Client: How does a nanobody grip a surface where exposed leucines sit among acidic side chains and an arginine? The target is a carrier domain-containing protein from Streptomycetaceae.

Target: MKVEEVVRCLLTDKFGVDASDIESHVPLRRLRMDSLALEELRLLVEERLDVDLDAVELTSRDTVGHLLGAVQSAARNGGTA

Starting nanobody: EVQLVESGGGLVQPGGSLRLSCAASGFTFSGREMSWVRQAPGKGLEWIGRIGKNGKAYYNPSLKSLVTISRDNSKNTLYLQMNSLRAEDTATYYCATPRRKGSRYGRLAYWGQGTTVTVSS

Backbone model:
Amino acid sequence: MKVEEVVRCLLTDKFGVDASDIESHVPLRRLRMDSLALEELRLLVEERLDVDLDAVELTSRDTVGHLLGAVQSAARNGGTA
Amino acid sequence: EVQLVESGGGLVQPGGSLRLSCAASGFTFSGREMSWVRQAPGKGLEWIGRIGKNGKAYYNPSLKSLVTISRDNSKNTLYLQMNSLRAEDTATYYCATPRRKGSRYGRLAYWGQGTTVTVSS
């Protein structure tokens, strides 16, 4: 919910991703999210949501759904670190 | 002012190993997350990995078996160990660091000049 909105906003505003392309099954490479873009997204998400994403290991072959699940899991488990 | 200077690049044969260094100055190195990034000729930037202030490293999964990142806080130096090098590893290698936590920029803000590695027989 809140996580999904923040991540969608970052993808559109900071990485220029078309909002209509952001669907759970879509591979991140299809959104032009290469390895550096994914690392920079991790940093932005950590700052915006105050979550710990150090252990998150996503590739451009993973989907938007995998990304959201990883962030949501980190927010639930490590929000107090 | 933040300065990052890479060294240790050069010509190496396929299958060889190389250790790159990144000398840091102008900031508190021990409190800063550090990254390595590379750019092959004619290609875009590729993130290699990062190492946190506690010394734990995380890697681009596609490069995980080839590289090891370490740091020596007493020497303000970041290292990249590369093994089993192949021609495709020919690139300019950069060390980089984000702004401090709390910045609105979630990007690698400070970069060195880079050191060039050429893997060729």
């Amino acid at each position: 919910m809140k996580v999904e909105e923040v991540v969608r906003c970052l993808l559109t505003d900071k990485f220029g991703v078309d909002a209509s392309d952001i669907e759970s099954h879509v591979p991140l490479r299809r959104l032009r999210m290469d390895s550096l873009a994914l690392e920079e997204l991790r940093l932005l998400v950590e700052e915006r949501l105050d979550v710990d994403l150090d252990a998150v290991e996503l590739t451009s072959r993973d989907t938007v759904g995998h990304l959201l699940g990883a962030v949501q899991s980190a927010a639930r488990n490590g929000g107090t670190a | 002012e933040v300065q990052l200077v890479e060294s240790g690049g050069g010509l190496v044969q396929p299958g060889g190993s190389l250790r790159l260094s990144c000398a840091a100055s102008g900031f508190t190195f021990s409190g800063r997350e550090m990254s390595w990034v590379r750019q092959a000729p004619g290609k875009g930037l590729e993130w290699i990995g990062r190492i946190g202030k506690n010394g734990k490293a995380y890697y681009n999964p596609s490069l995980k078996s080839l590289v090891t990142i370490s740091r020596d806080n007493s020497k303000n130096t970041l290292y990249l160990q590369m093994n089993s090098l192949r021609a495709e590893d020919t690139a300019t290698y950069y060390c980089a660091t984000p702004r401090r936590k709390g910045s609105r920029y979630g990007r690698l803000a400070y970069w060195g000049q880079g050191t060039t590695v050429t893997v060729s027989s």

Consultant: It has to cover the leucines without burying charges unpaired. All structures and outcomes here are computed rather than measured. Numbering runs sequentially along each chain, with no antibody scheme.

Client: Would you expect Arg50Leu to destabilise the complex?

Consultant: Yes, likely severely. In CDR2, Arg50 forms a salt bridge with target Glu39, hydrogen-bonds to the target's Asp54 backbone, and lies against target Arg42 despite their shared charge. Leucine can make neither polar link, which may explain why no reliable pose emerges.

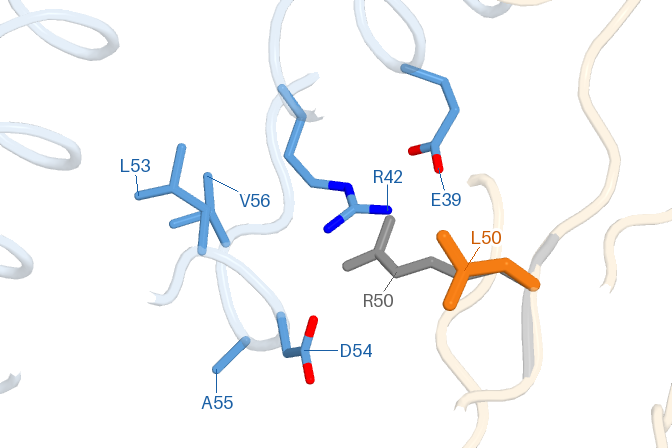
Arg50Leu overlaid on the starting pose near target Glu39, Arg42 and Asp54, with the old side chain gray, the new orange and target residues blue. Dashes in these pictures mark polar contacts in a single prediction; only those that persist from model to model count as bonds in the text.

Client: Is Arg50Glu+Gly106Leu+Arg107Lys likely to harm binding?

Consultant: Yes, likely very harmful, with no convincing placement. Glu50 would face the acidic target Glu39 and Asp54, although the CDR3 substitutions near target Glu40 could also contribute.

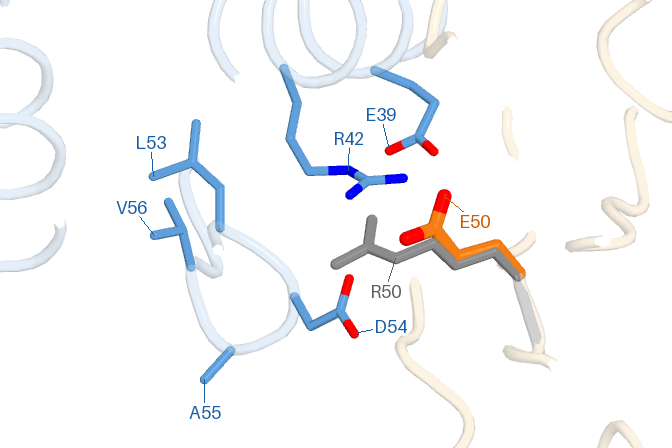
Arg50Glu overlaid on the starting pose near target Glu39, Arg42 and Asp54.

Client: How would you sort Arg100Thr: stronger, weaker or no change?

Consultant: No change is predicted. Neither side chain at this CDR3 position keeps contact with the target. The starting design remains the parent, our best so far.

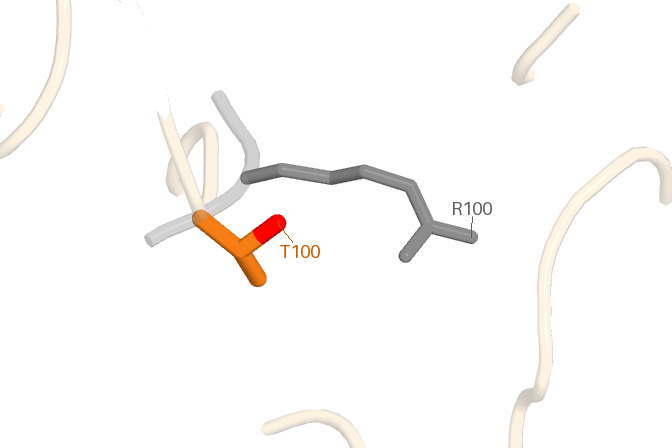
Arg100Thr, with no target residue close enough to draw.

Client: Your verdict on Arg50Ile: tighter, looser or the same?

Consultant: Much looser, by prediction, and its position is uncertain. Like leucine, isoleucine offers target Glu39 no countercharge.

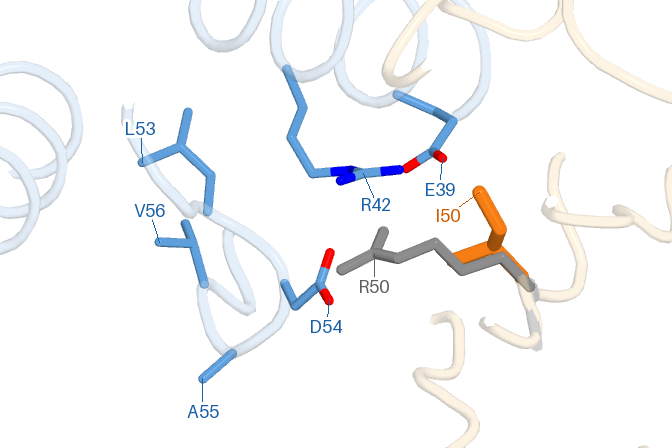
Arg50Ile overlaid on the starting pose near target Glu39, Arg42 and Asp54.

Client: Is Arg104Lys a downgrade from the parent?

Consultant: No, likely a lateral move, and it is not kept. CDR3's Arg104 only grazes target Glu47. Lysine preserves the charge without a lasting contact, so little seems at stake.

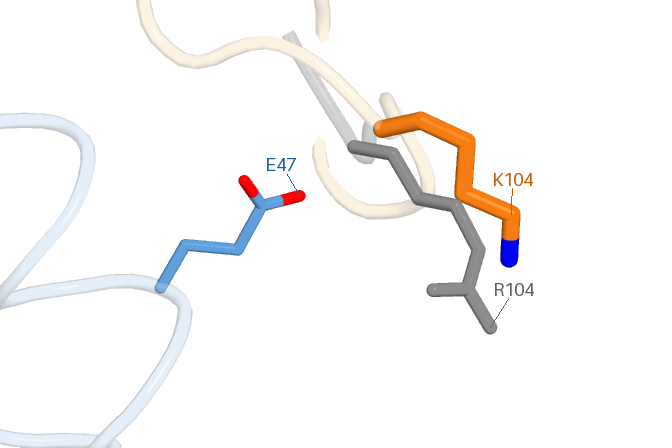
Arg104Lys beside target Glu47.

Client: Would Pro98Glu+Ser103Ile destabilise the complex?

Consultant: Yes, it likely would. In CDR3, Pro98 rests on target Leu43, which Glu98 hardly reaches, and Ile103 loses serine's faint touch on target Glu47. A carboxylate is plausibly poor cover for leucine, but neither substitution is tested alone.

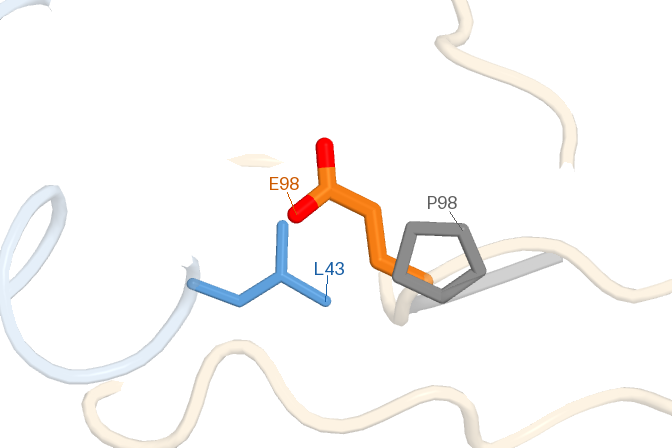
Pro98Glu beside target Leu43.

Client: Is Glu33Asp+Arg50Phe+Gly106Asp likely to be harmful?

Consultant: Yes, likely badly so, leaving no trustworthy pose. Phenylalanine cannot replace Arg50's polar links, shortening CDR1's Glu33 may strain its salt bridge with target Arg42, and Asp106 would approach target acids.

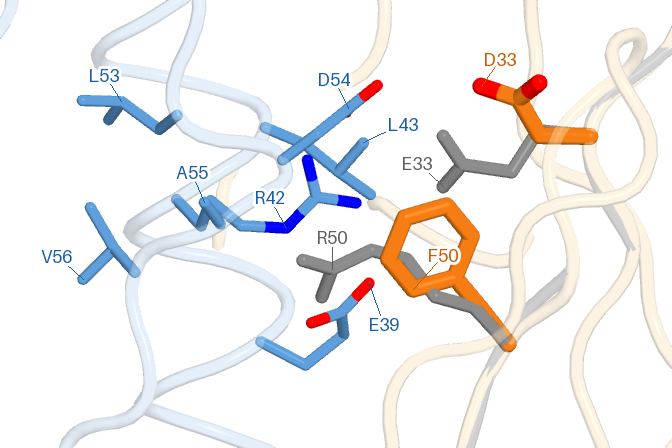
Arg50Phe and Glu33Asp overlaid on the parent's pose near target Glu39, Arg42 and Asp54.

Client: Which bin for Arg50Glu+Gly106Phe: stronger, weaker or unchanged?

Consultant: Far weaker in the prediction, with no settled binding mode. Charge reversal opposite target Glu39 is again a suspect, and Phe106 may crowd the target helix that glycine skims.

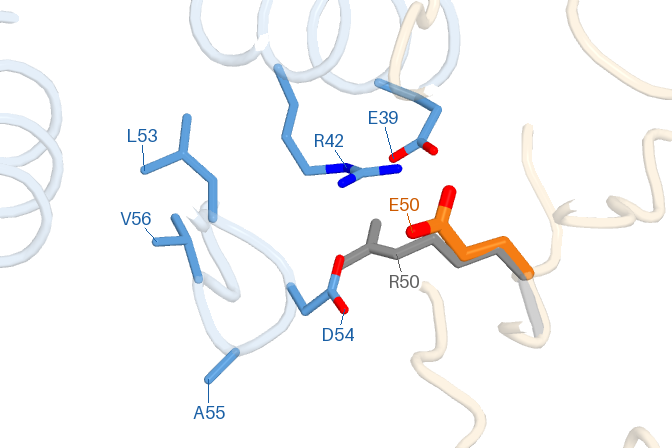
Arg50Glu overlaid on the parent's pose near target Glu39, Arg42 and Asp54.

Client: Tighter, looser or the same for Gly52Asn+Arg99Ala+Tyr105Phe?

Consultant: Predicted tighter, so this becomes the parent. In CDR2, Asn52 hydrogen-bonds to target Asp54, where glycine offers no steady contact. Ala99 and Phe105 have no lasting partners here, but the backbone of nearby binder Gly102 gains a hydrogen bond to target Glu47. An amide suits an aspartate, and CDR3 may also settle differently, so the credit cannot be assigned.

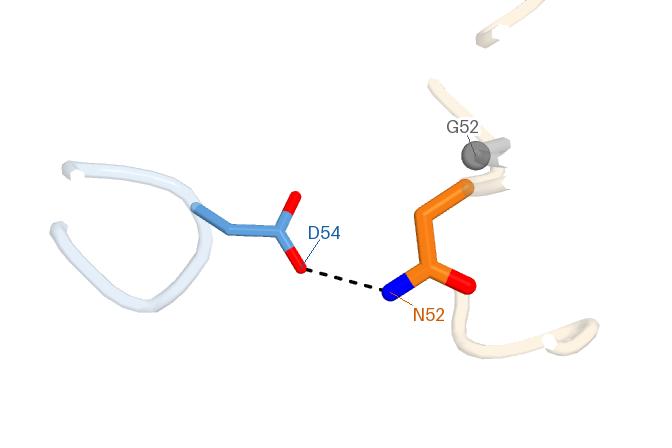
Gly52Asn beside target Asp54.

Client: Should Gly31Asp+Leu108Met count as a downgrade?

Consultant: No, a predicted upgrade, and both carry forward. CDR3 trades Leu108's packing against target Leu43 for a hydrogen bond from the Met108 backbone to target Glu40, while CDR1's Asp31 finds no steady partner. Binder Pro61 gains contact with target Glu57 as binder Tyr58 leaves target Ala55 and Glu57. This suggests a small reseating, since a backbone bond needs no particular side chain.

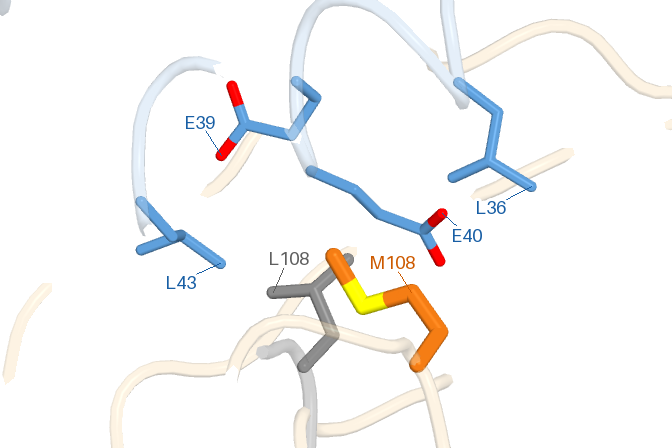
Leu108Met among target Leu36, Glu39, Glu40 and Leu43.

Client: Do you expect Pro98Tyr+Phe105Trp+Gly106Leu to destabilise the complex?

Consultant: Yes, likely greatly. Tyr98 gains a hydrogen bond to target Glu39, but Trp105 only brushes target Leu44 and Glu47, against which the parent's Phe105 now packs. Leu106 scarcely meets target Leu43. Together, the larger side chains may keep CDR3 from lying snugly on the helix.

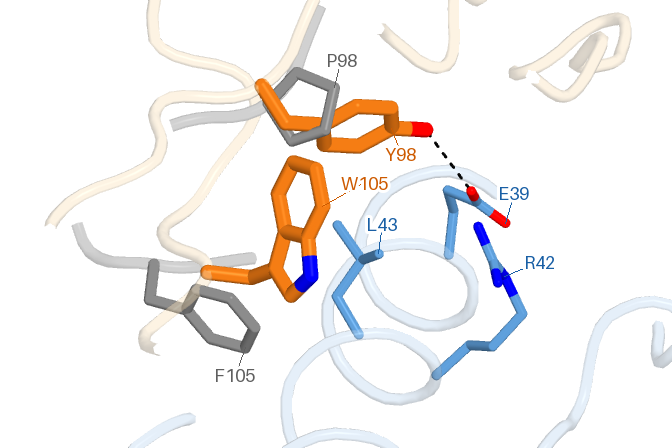
Phe105Trp and Pro98Tyr with target Glu39, Arg42 and Leu43, the parent overlaid on the new pose.

Client: Is Arg32His likely to hurt binding?

Consultant: No, it is likely beneficial, and it joins the parent. Neither residue at this CDR1 position steadily touches the target, so the contacts do not explain the gain.

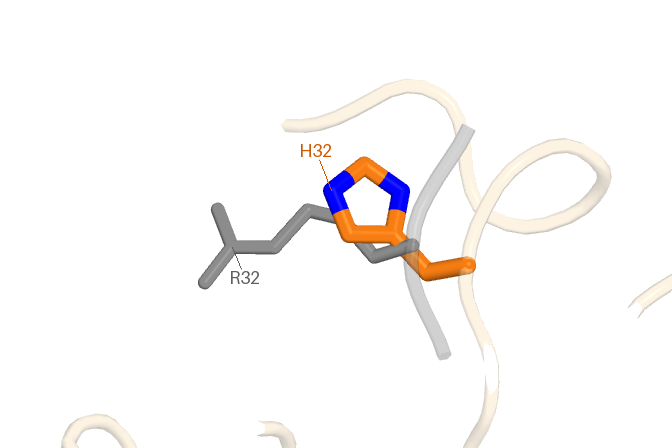
Arg32His, with no target residue close enough to draw.

Client: Is Glu33Arg+Ser35Arg stronger, weaker or unchanged?

Consultant: Much weaker, as modelled. Both CDR1 arginines find salt bridges, Arg33 with target Glu46 and Asp54, and Arg35 with target Glu39. But the pairing with target Arg42 disappears, binder Lys64 loses target Glu57, and binder Arg107 loses target Glu40 and Lys14. The new pairs apparently cannot repay the disrupted network.

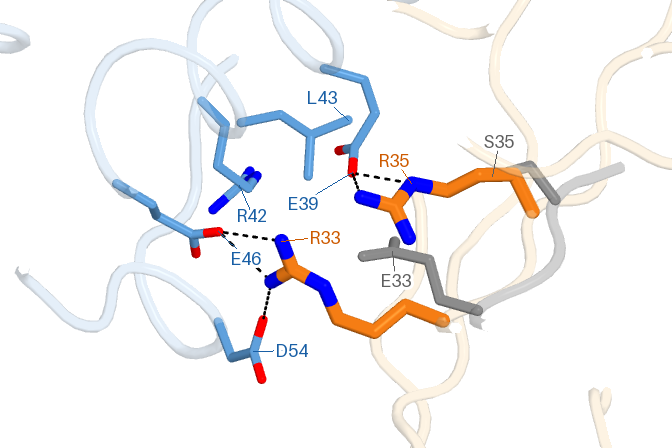
Glu33Arg and Ser35Arg near target Glu39, Arg42, Glu46 and Asp54.

Client: What is the verdict on Glu33Ser+Tyr58Ser+Met108Leu?

Consultant: Far looser binding is expected. Ser33 gives up the salt bridge to target Arg42, Ser58 swaps ring packing on target Asp54 for a bond to its backbone, and Leu108 returns to target Leu43 without the bond to Glu40. Binder Asn52 engages target Asp54, but the losses seem to dominate, and this round cannot separate them.

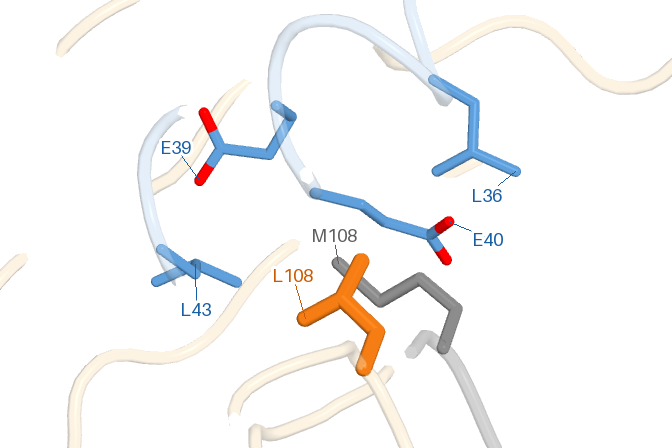
Met108Leu among target Leu36, Glu39, Glu40 and Leu43.

Client: Would you call Phe105Tyr+Gly106Lys a downgrade?

Consultant: Yes, a predicted downgrade. Tyr105 stays on target Leu44 but loses Glu47, Lys106 finds no steady partner, and binder Trp111 leaves target Leu36. The added polarity or bulk may disturb CDR3 packing.

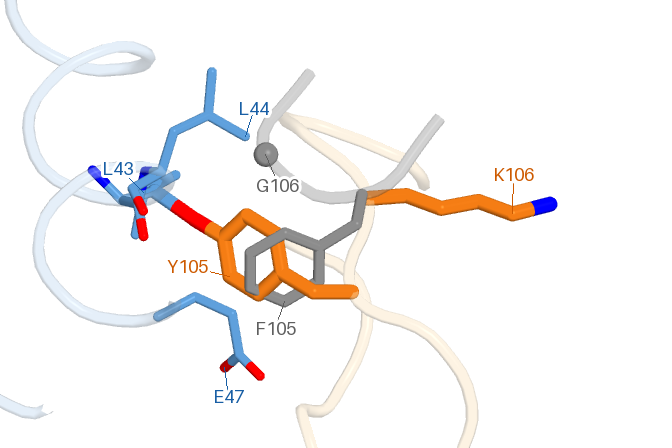
Phe105Tyr and Gly106Lys near target Leu43, Leu44 and Glu47.

Client: Would Arg50Lys+Arg107Asp make the complex less stable?

Consultant: Yes, likely far less stable. Lys50 keeps the parent's salt bridges to target Glu39 and Asp54, but loses the bond to the Asp54 backbone and the packing against Arg42. Asp107 forfeits arginine's salt bridge to target Glu40 and its bond to the target's Lys14 backbone. Charge alone may be insufficient at binder position 50, though the reversal at 107 could also explain the result.

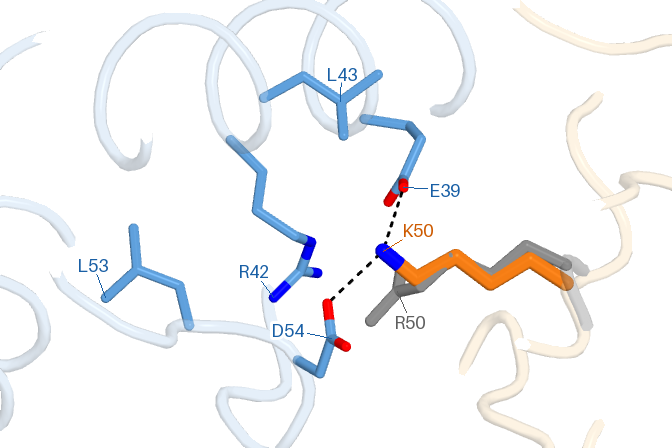
Arg50Lys near target Glu39, Arg42 and Asp54.

Client: Is Arg50Glu+Tyr58Glu+Met108Asp likely to harm binding?

Consultant: Yes, likely severely, and no dependable pose is found. The new carboxylates would sit near target Glu39, Asp54 and Glu40, so repulsion is a reasonable inference.

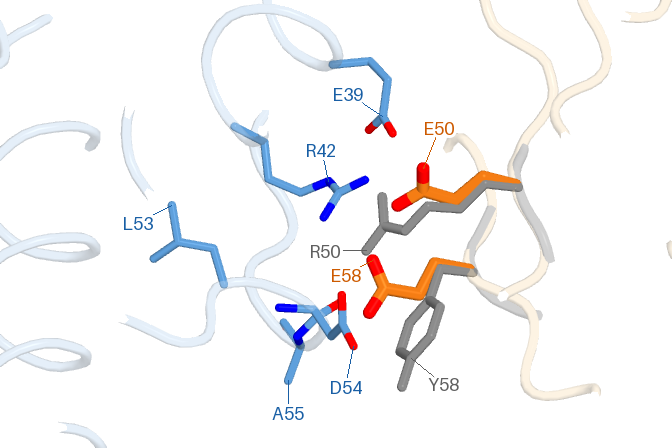
Arg50Glu and Tyr58Glu overlaid on the parent's pose near target Glu39, Arg42 and Asp54.

Client: Where does Arg50Leu+Tyr58Phe+Arg107Lys fall: stronger, weaker or unchanged?

Consultant: Predicted much weaker, without a credible placement. The substitutions at 58 and 107 are conservative, but Arg50Leu removes the salt bridges to target Glu39 and Asp54. Its effect alone on the starting design suggests it could suffice here.

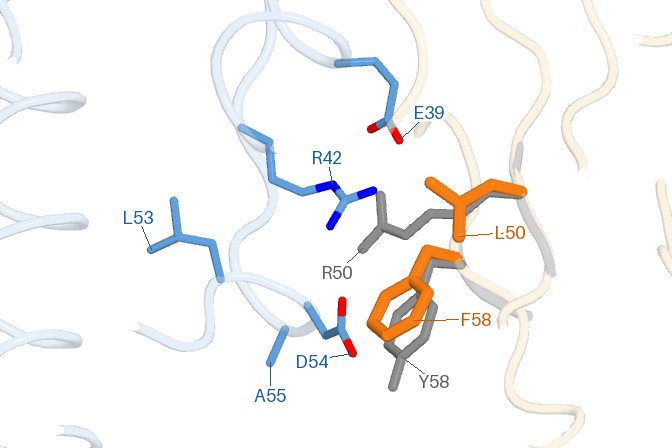
Arg50Leu and Tyr58Phe overlaid on the parent's pose near target Glu39, Arg42 and Asp54.

Client: Which design comes out best overall?

Consultant: The one carrying Gly31Asp+Arg32His+Gly52Asn+Arg99Ala+Tyr105Phe+Leu108Met. It is predicted to be far better than the start, with a confidently modelled interface.

Final nanobody: EVQLVESGGGLVQPGGSLRLSCAASGFTFSDHEMSWVRQAPGKGLEWIGRINKNGKAYYNPSLKSLVTISRDNSKNTLYLQMNSLRAEDTATYYCATPARKGSRFGRMAYWGQGTTVTVSS

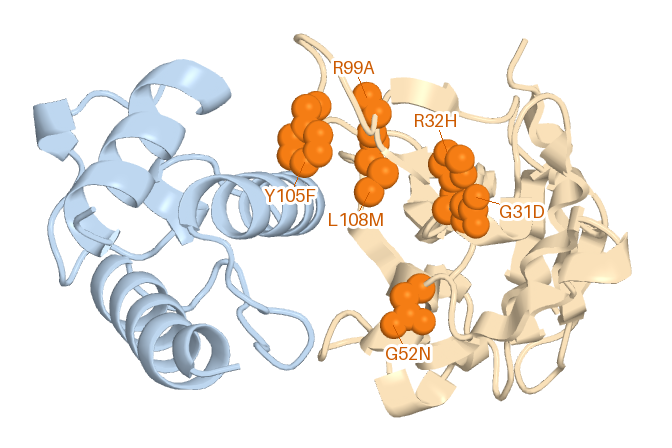
The whole final complex, target pale blue and binder pale orange, with side chains that differ from the start as orange spheres.

Client: What does this target want from a binder?

Consultant: The predictions favor precisely placed charges. The clearest is Arg50, reaching target Glu39 and Asp54, since every variant replacing it fares far worse. They also favor Glu33 opposite target Arg42 and Arg107 opposite target Glu40, though that evidence comes from combined substitutions.

Around those charges they favor close nonpolar packing, with Pro98 on target Leu43, Phe105 on target Leu44, and a small Gly106 alongside. Binder Tyr58 covers target Asp54, and the Met108 backbone bonds to target Glu40. Framework Leu45, Trp47 and Trp111 cover target Leu36, but no round tests them.

The predictions argue against acids facing the target's acids, extra bulk where CDR3 meets the helix, and new salt bridges gained at the expense of existing ones.